Biochemist: A lone phenylalanine stands out among the leucines and arginines of this site, on an ECF-type RNA polymerase sigma factor from Xanthomonadales.

The target sequence is: MSATHATVSVPADFTGLVDAHRGILFKVAASYGRSAEDRADLVQDITLQLWRAWPGYDRGRPFATWMYRIALNVAISQQRRERPLDAHDPLGDEHADLVGLADVDAEDRERLALVRRAMHALGALDRALLLLHLDGCGHREVGEVLGISEGNVATRLGRIKQHLRRQTGAASRSEGDPT

The starting 66-residue minibinder is: MNIFDEMLERFEKFLKNIPTDEKEKEKFLKMFGKILEKAKKNGTFDPSELYAVLIIFTPFIWVYFS

Folding the sequences together gives this model.
């Protein structure tokens, strides 16, 4: 039983960095996982890939950017091998009690459901772009994470907002420059 | 660090960048805080479920209020 005496220890700096950025794991799992089981599996799969890629992490680059790149690549790859998220996935599935706890009135509850459906109808790349943008990442960083140009980020972001507003019935706005 | 505090801080940072009035921001913060408070008390939601609330609320606010 000598293998049971061998301690497989994860380096303390790796576990510390992953824990400090654990919100990335849960945000990506929440965005791409359809069920509690899918989200748990995705967290496990992402964690494994982070561990495998850790020896190659460039300490001169932000850990959050590196972690987002790994996490989103795993989630997007699994979408390509699996069917896209069901467009009929209702907001009231696993999260109905959470929305009810917020004392959200019926109008806002309906708006939330419309936005969620429109967001889930986005392709995997555009969904990732929106996730990063709403997390506060600038267009340059979004481009670095997703492997697309900063200009492409800006163009896609403007299209995403217009799409979501059209699909949800939010007022059409005549703006001079899409963002 | 407490995951509920982390989520609240992230949501507050998001709200600071939304060009809506302070009354609407207080409404959203209160709604989000109630969810976190109940989840903390009940202990029935895992972290990915809690972050799903964030993932739902931020696009909603972005679409209708920015």
């Amino acid at each position: 039983m000598s293998a049971t005496h061998a301690t497989v220890s994860v380096p303390a700096d790796f576990t510390g960095l992953v824990d400090a950025h654990r919100g990335i794991l849960f945000k990506v799992a929440a965005s791409y996982g359809r069920s509690a089981e899918d989200r748990a599996d995705l967290v496990q799969d992402i964690t494994l890939q982070l561990w495998r890629a850790w020896p190659g992490y460039d300490r001169g680059r932000p850990f959050a950017t590196w972690m987002y790149r790994i996490a989103l690549n795993v989630a997007i790859s699994q979408q390509r091998r699996e069917r896209p998220l069901d467009a009929h996935d209702p907001l009231g599935d696993e999260h109905a009690d959470l929305v009810g706890l917020a004392d959200v009135d019926a109008e806002d509850r309906e708006r939330l459901a419309l936005v969620r459906r429109a967001m889930h109808a986005l392709g995997a790349l555009d969904r990732a772009l929106l996730l990063l943008h709403l997390d506060g990442c600038g267009h340059r960083e979004v481009g670095e994470v997703l492997g697309i140009s900063e200009g492409n980020v800006a163009t896609r972001l403007g299209r995403i907002k217009q799409h979501l507003r059209r699909q949800t019935g939010a007022a059409s706005r005549s703006e001079g420059d899409p963002t | 660090m407490n995951i509920f505090d982390e989520m609240l801080e992230r949501f507050e940072k998001f709200l600071k960048n939304i060009p809506t009035d302070e009354k609407e921001k207080e409404k959203f913060l209160k709604m989000f805080g109630k969810i976190l408070e109940k989840a903390k008390k009940n202990g029935t939601f895992d972290p990915s479920e809690l972050y799903a609330v964030l993932i739902i609320f931020t696009p909603f606010i972005w679409v209708y209020f920015s």

Structural biologist: That is the target's F26, which meets the binder's third helix. All structures and binding outcomes here are computed predictions, not measurements.

Biochemist: Take the binder changes I3→V and K34→V. The original residues only graze the target's R22 and D103, respectively. What is the predicted effect on binding?

Structural biologist: Decline, and a large one. The mutant has no reliable placement, which such faint contacts don't explain.

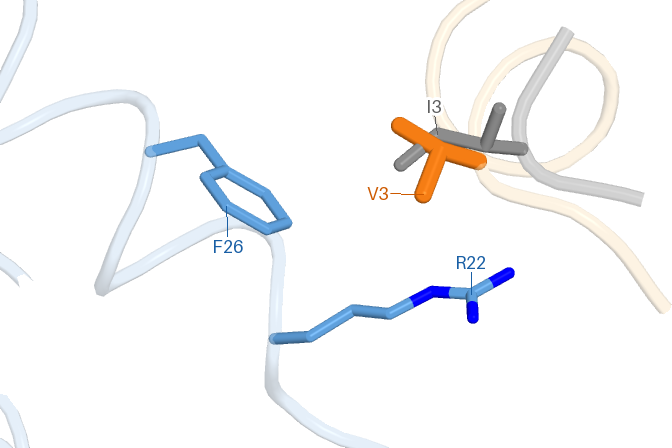
I3→V is overlaid on the parent's pose near target R22 and F26, with the old side chain gray, the new orange and target residues blue. Only one of the repeated predictions is pictured each time, with dashes for its possible hydrogen bonds; the discussion ignores those that don't recur across predictions.

Biochemist: In helix 3, Y51 lies against target G23, F26 and K27, and V63 against L164 and R165. Do Y51→H and V63→A raise predicted binding?

Structural biologist: They don't; they lower it sharply, leaving no convincing complex. Both side chains shrink, so lost packing is plausible at either position.

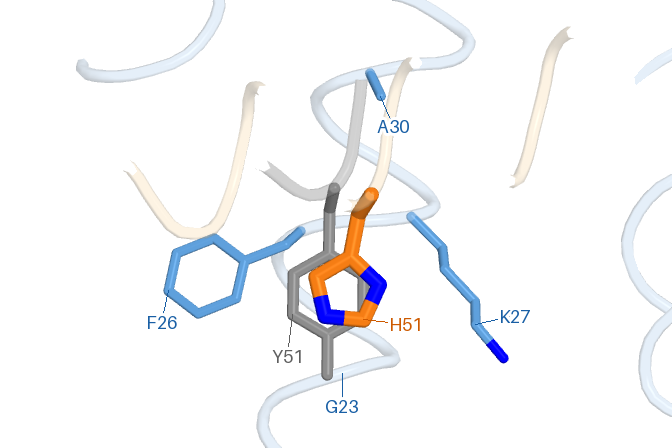
Y51→H is shown with target G23, F26, K27 and A30.

Biochemist: In the loops, N2 brushes target R22 and F45 has no lasting partner. Would you expect N2→Y with F45→L to improve, impair or maintain binding?

Structural biologist: Likely maintain it, so the parent stays. Y2 still only brushes R22 and L45 finds no steady partner, suggesting that neither contributes much here.

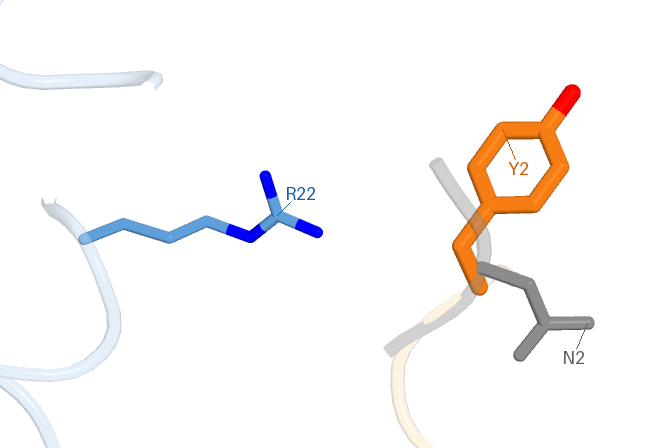
N2→Y is shown beside target R22.

Biochemist: Helix 3's I56 contacts target H95, L112 and R116, while F60 contacts D108, R111, L112 and V115. What happens with I56→W and F60→M?

Structural biologist: Predicted binding deteriorates badly, with no trustworthy pose. Tryptophan may be too bulky, or methionine may poorly replace a broad ring.

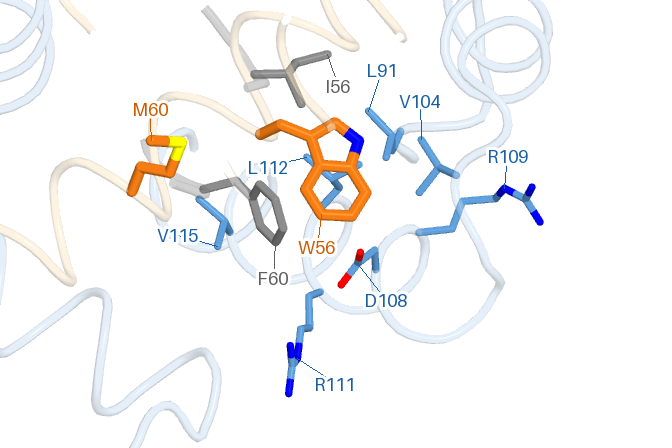
I56→W and F60→M are overlaid on the parent's pose near target D108, R111, L112 and V115.

Biochemist: P47 shares the target's F26 with Y51. Is the prediction up, down or flat for P47→I with Y51→Q?

Structural biologist: Down. I47 keeps F26, and Q51 keeps F26 and K27 but loses G23. Binder E6 also loses its salt bridge to target R22. A flat ring may cover the surface at glycine better than glutamine does.

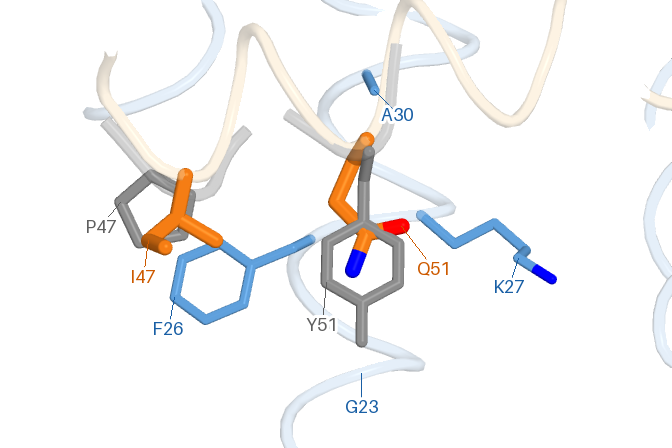
Y51→Q and P47→I are shown with target G23, F26 and K27.

Biochemist: M1's backbone hydrogen-bonds to target R22, and helix 3's A52 rests on target H95. Give me a verdict on the modelled effect of M1→P with A52→G.

Structural biologist: None. P1 merely skims target R22, and G52 skims A30, while binder I55 picks up target S31. The old contacts seem dispensable or compensated. The parent stays.

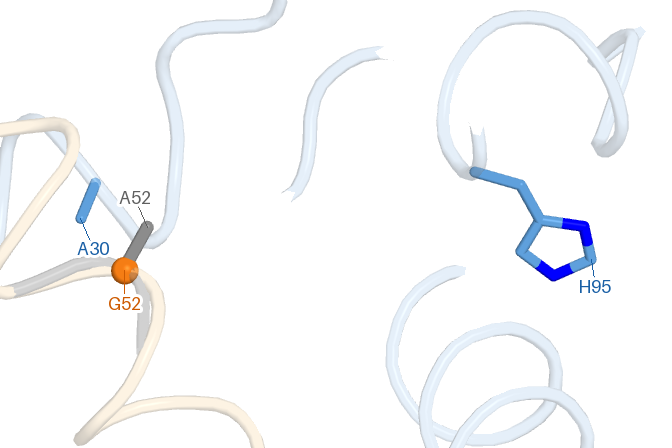
A52→G is shown with target A30 and H95.

Biochemist: I3 grazes target R22, and helix 3's F57 leans on target L112. Are I3→L and F57→R predicted to raise binding?

Structural biologist: No, they lower it greatly, and no dependable pose emerges. Burying a charge beside leucine could be costly, although position 3 changes too.

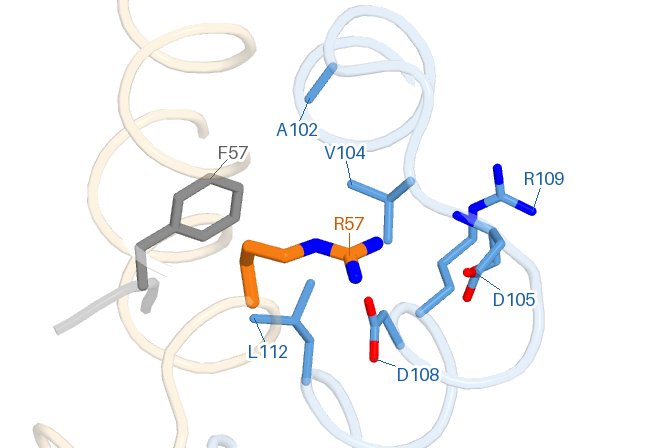
F57→R is overlaid on the parent's pose near target V104, D108 and L112.

Biochemist: Consider K34→H, F57→T, Y64→E and F65→D. On the target, K34 grazes D103, F57 meets L112 and F65 brushes R111. Y64 contacts R111, V115, T168 and A170, hydrogen-bonding to T168's backbone. Your estimate?

Structural biologist: Binding is predicted to be severely impaired, with no credible placement. Replacing three aromatic rings with polar or acidic groups probably removes too much hydrophobic surface.

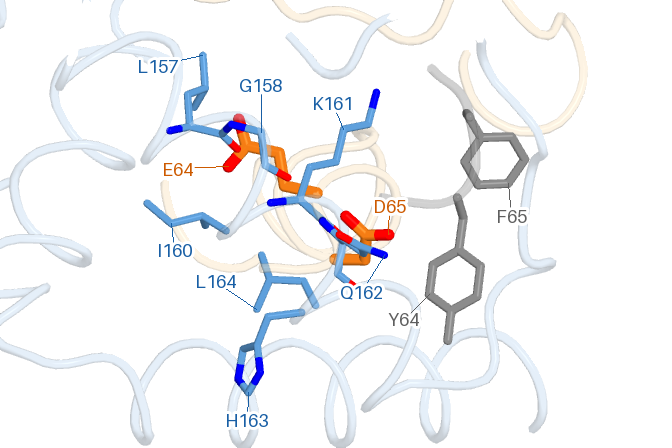
Y64→E and F65→D are overlaid on the parent's pose, with target L157, K161 and L164 drawn.

Biochemist: E6 pairs with target R22, I55 touches K27 and L131, P59 touches M119 and L134, and Y64 reaches from R111 to A170. What happens with E6→Q, I55→A, P59→L and Y64→M?

Structural biologist: Modelled binding deteriorates. Q6 and A55 disengage, and M64 retains only A170. L59 adds target V115, L130 and L164, but either the losses outweigh that or leucine crowds the patch.

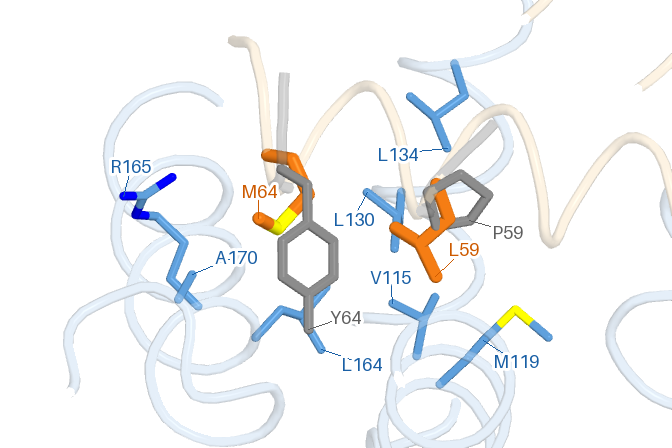
Y64→M and P59→L are shown with target V115, M119, L134 and A170.

Biochemist: Up, down or flat for E6→D, M31→F, Y51→K and F57→I? Their target partners in the parent are R22, V104, the F26 patch and L112, respectively.

Structural biologist: Far down in the prediction, and the binder shifts. D6 loses the salt bridge, while F31 and I57 make only glancing contact. K51 sits on target A30 near R39, where like charges may repel.

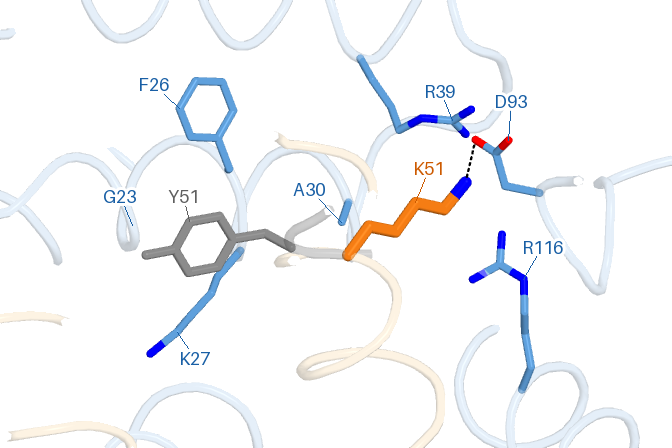
Y51→K is shown with target F26, K27, A30 and R39.

Biochemist: In helix 3, V53 touches target L98, and P59 touches M119 and L134. A verdict on the predicted effect of V53→F with P59→A?

Structural biologist: Improvement, so this mutant becomes the parent. F53 reaches target L101, A59 keeps M119, and binder W62 gains a hydrogen bond to target H133. Removing proline may regularize the helix, and phenylalanine may better fill a leucine-lined surface; neither change is tested alone.

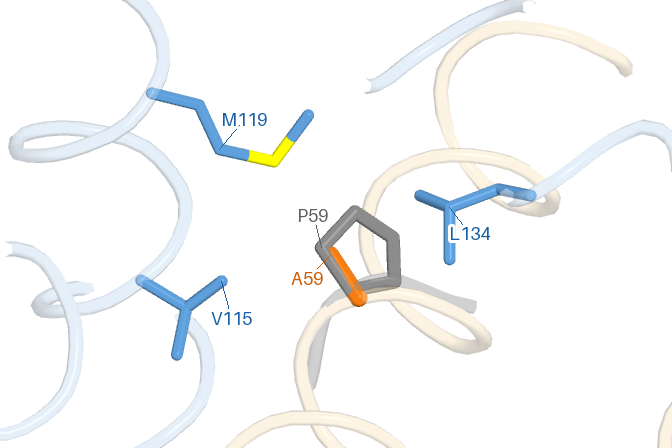
P59→A is shown with target V115, M119 and L134.

Biochemist: In this parent, N2 has no stable contact, S48 meets target R39, V63 meets L164 and R165, and Y64 hydrogen-bonds to T168. Do N2→S, S48→T, V63→I and Y64→F raise predicted binding?

Structural biologist: They do, and all four carry forward. On the target, S2 grazes R22, T48 adds F26 and a hydrogen bond to R39, and I63 adds V115. F64 keeps R111, T168 and A170 without hydrogen bonding. The extra carbons at 48 and 63 may tighten the fit, and tyrosine's hydroxyl appears unnecessary.

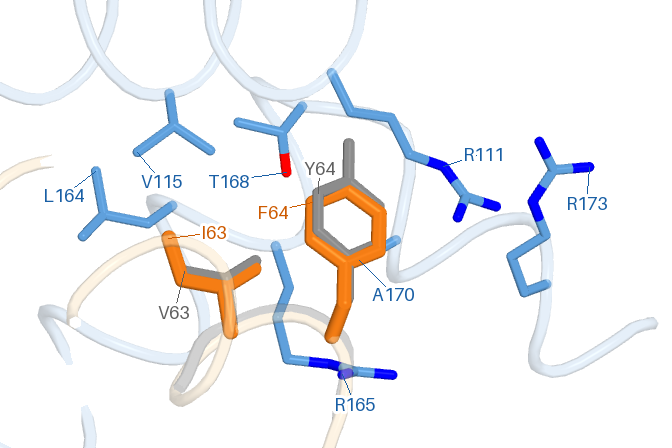
Y64→F and V63→I are shown with target R111, V115, L164, R165 and T168.

Biochemist: Now M31 skims target V104, Y51 covers the F26 patch, F53 touches L98 and V99, and A59 touches M119. Would you expect M31→R, Y51→R, F53→Y and A59→V to improve, impair or maintain binding?

Structural biologist: Likely impair it. R31 gains a salt bridge to target D108, Y53 meets L98 and L101, and V59 broadens its hydrophobic contacts. However, R51 loses G23 and brings positive charge beside target K27, which may outweigh the gains.

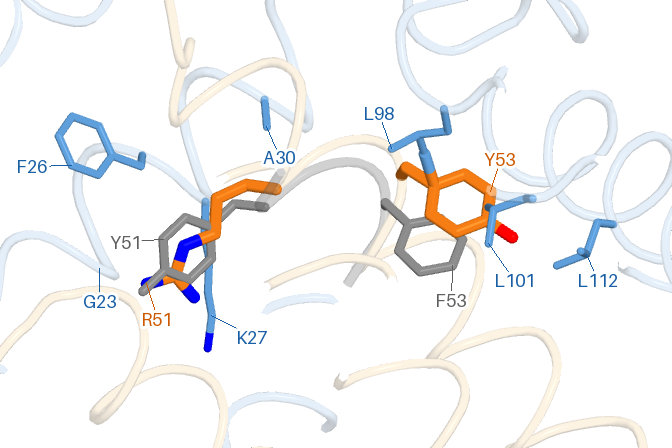
Y51→R and F53→Y are shown with target F26, K27, L98 and L101.

Biochemist: M1 and E6 hold target R22, R10 pairs with target D135 near K27, and I63 contacts V115, L164 and R165. What happens with M1→L, E6→D, R10→M and I63→L?

Structural biologist: Predicted binding stays level, so the parent stands. L1 and D6 preserve the R22 bonds, and L63 keeps its partners and adds K161. M10 lies against target K27 and D135, shedding a repulsion and an attraction that may cancel.

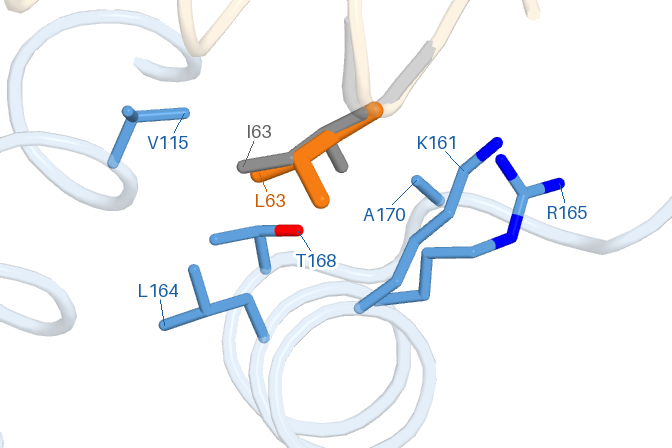
I63→L is shown with target V115, K161, L164 and R165.

Biochemist: I3 now touches target F26, and F14 brushes L134. Loop residue F45 covers target D97, L98 and L101, and L50 meets L98. Is the prediction up, down or flat for I3→Y, F14→M, F45→M and L50→M?

Structural biologist: Down. M14 settles against L134, but Y3 and M50 lose steady contact and M45 keeps only L98. Flexible methionines may cover this leucine patch less well. Position 45, uninvolved at the start, may matter in this parent.

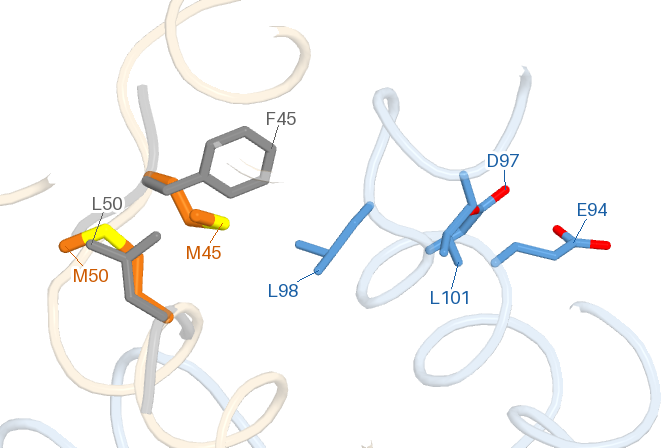
F45→M and L50→M are shown with target E94, D97, L98 and L101.

Biochemist: Take I3→T, R10→G, F53→M and F64→R. On the target, I3 meets F26, R10 pairs with D135, F53 touches L98 and V99, and F64 touches R111, T168 and A170. The predicted effect?

Structural biologist: Decline. T3 and M53 make only faint contact, and G10 none that lasts. R64 pairs with target D108 but sits near the positive R111 and loses the ring's packing. New salt bridges apparently cannot replace what is lost.

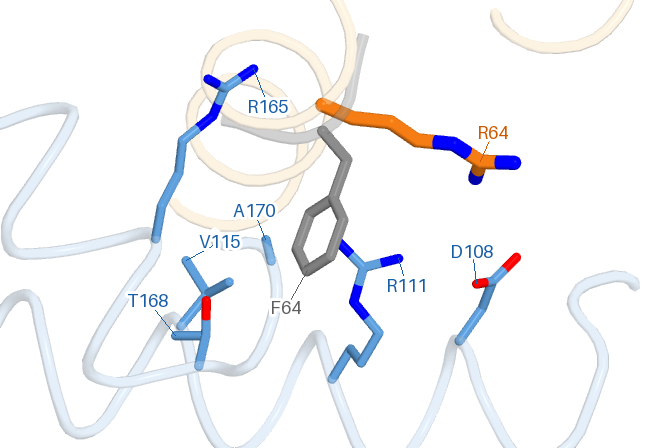
F64→R is shown with target D108, R111, T168 and A170.

Biochemist: Which design comes out best overall?

Structural biologist: The one carrying N2→S, S48→T, V53→F, P59→A, V63→I and Y64→F. It has a confidently modelled interface and is predicted to bind far better than the start.

Its sequence is: MSIFDEMLERFEKFLKNIPTDEKEKEKFLKMFGKILEKAKKNGTFDPTELYAFLIIFTAFIWIFFS

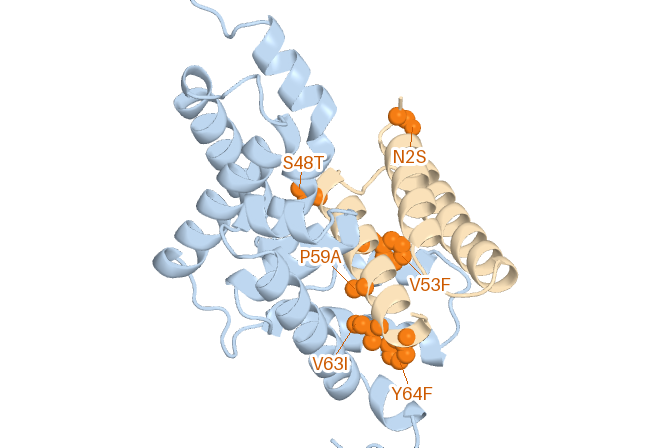
The final complex shows the target in pale blue and the binder in pale orange, with side chains that differ from the start as orange spheres.

Biochemist: So what does this target want from a binder?

Structural biologist: The predictions favor a largely hydrophobic third helix. At one end, they favor tyrosine at 51 over target G23, F26 and K27, threonine at 48 bonding to R39, and F45, L50 and F53 around target L98. Further along, they favor isoleucines at 55 and 56, a small alanine at 59 against target M119, and phenylalanines retained at 57 and 60. At the far end, W62, never varied, lies against target L130, H133 and L134. Isoleucine or leucine suits 63, beside target V115 and L164, and an aromatic ring suits 64.

They disfavor replacing Y51, putting positive charge there near target K27 or R39, and trading the helix's aromatic rings for charged groups, whereas positions 1 and 2 appear tolerant. Because every mutant combines changes, each preference for a single position remains an inference.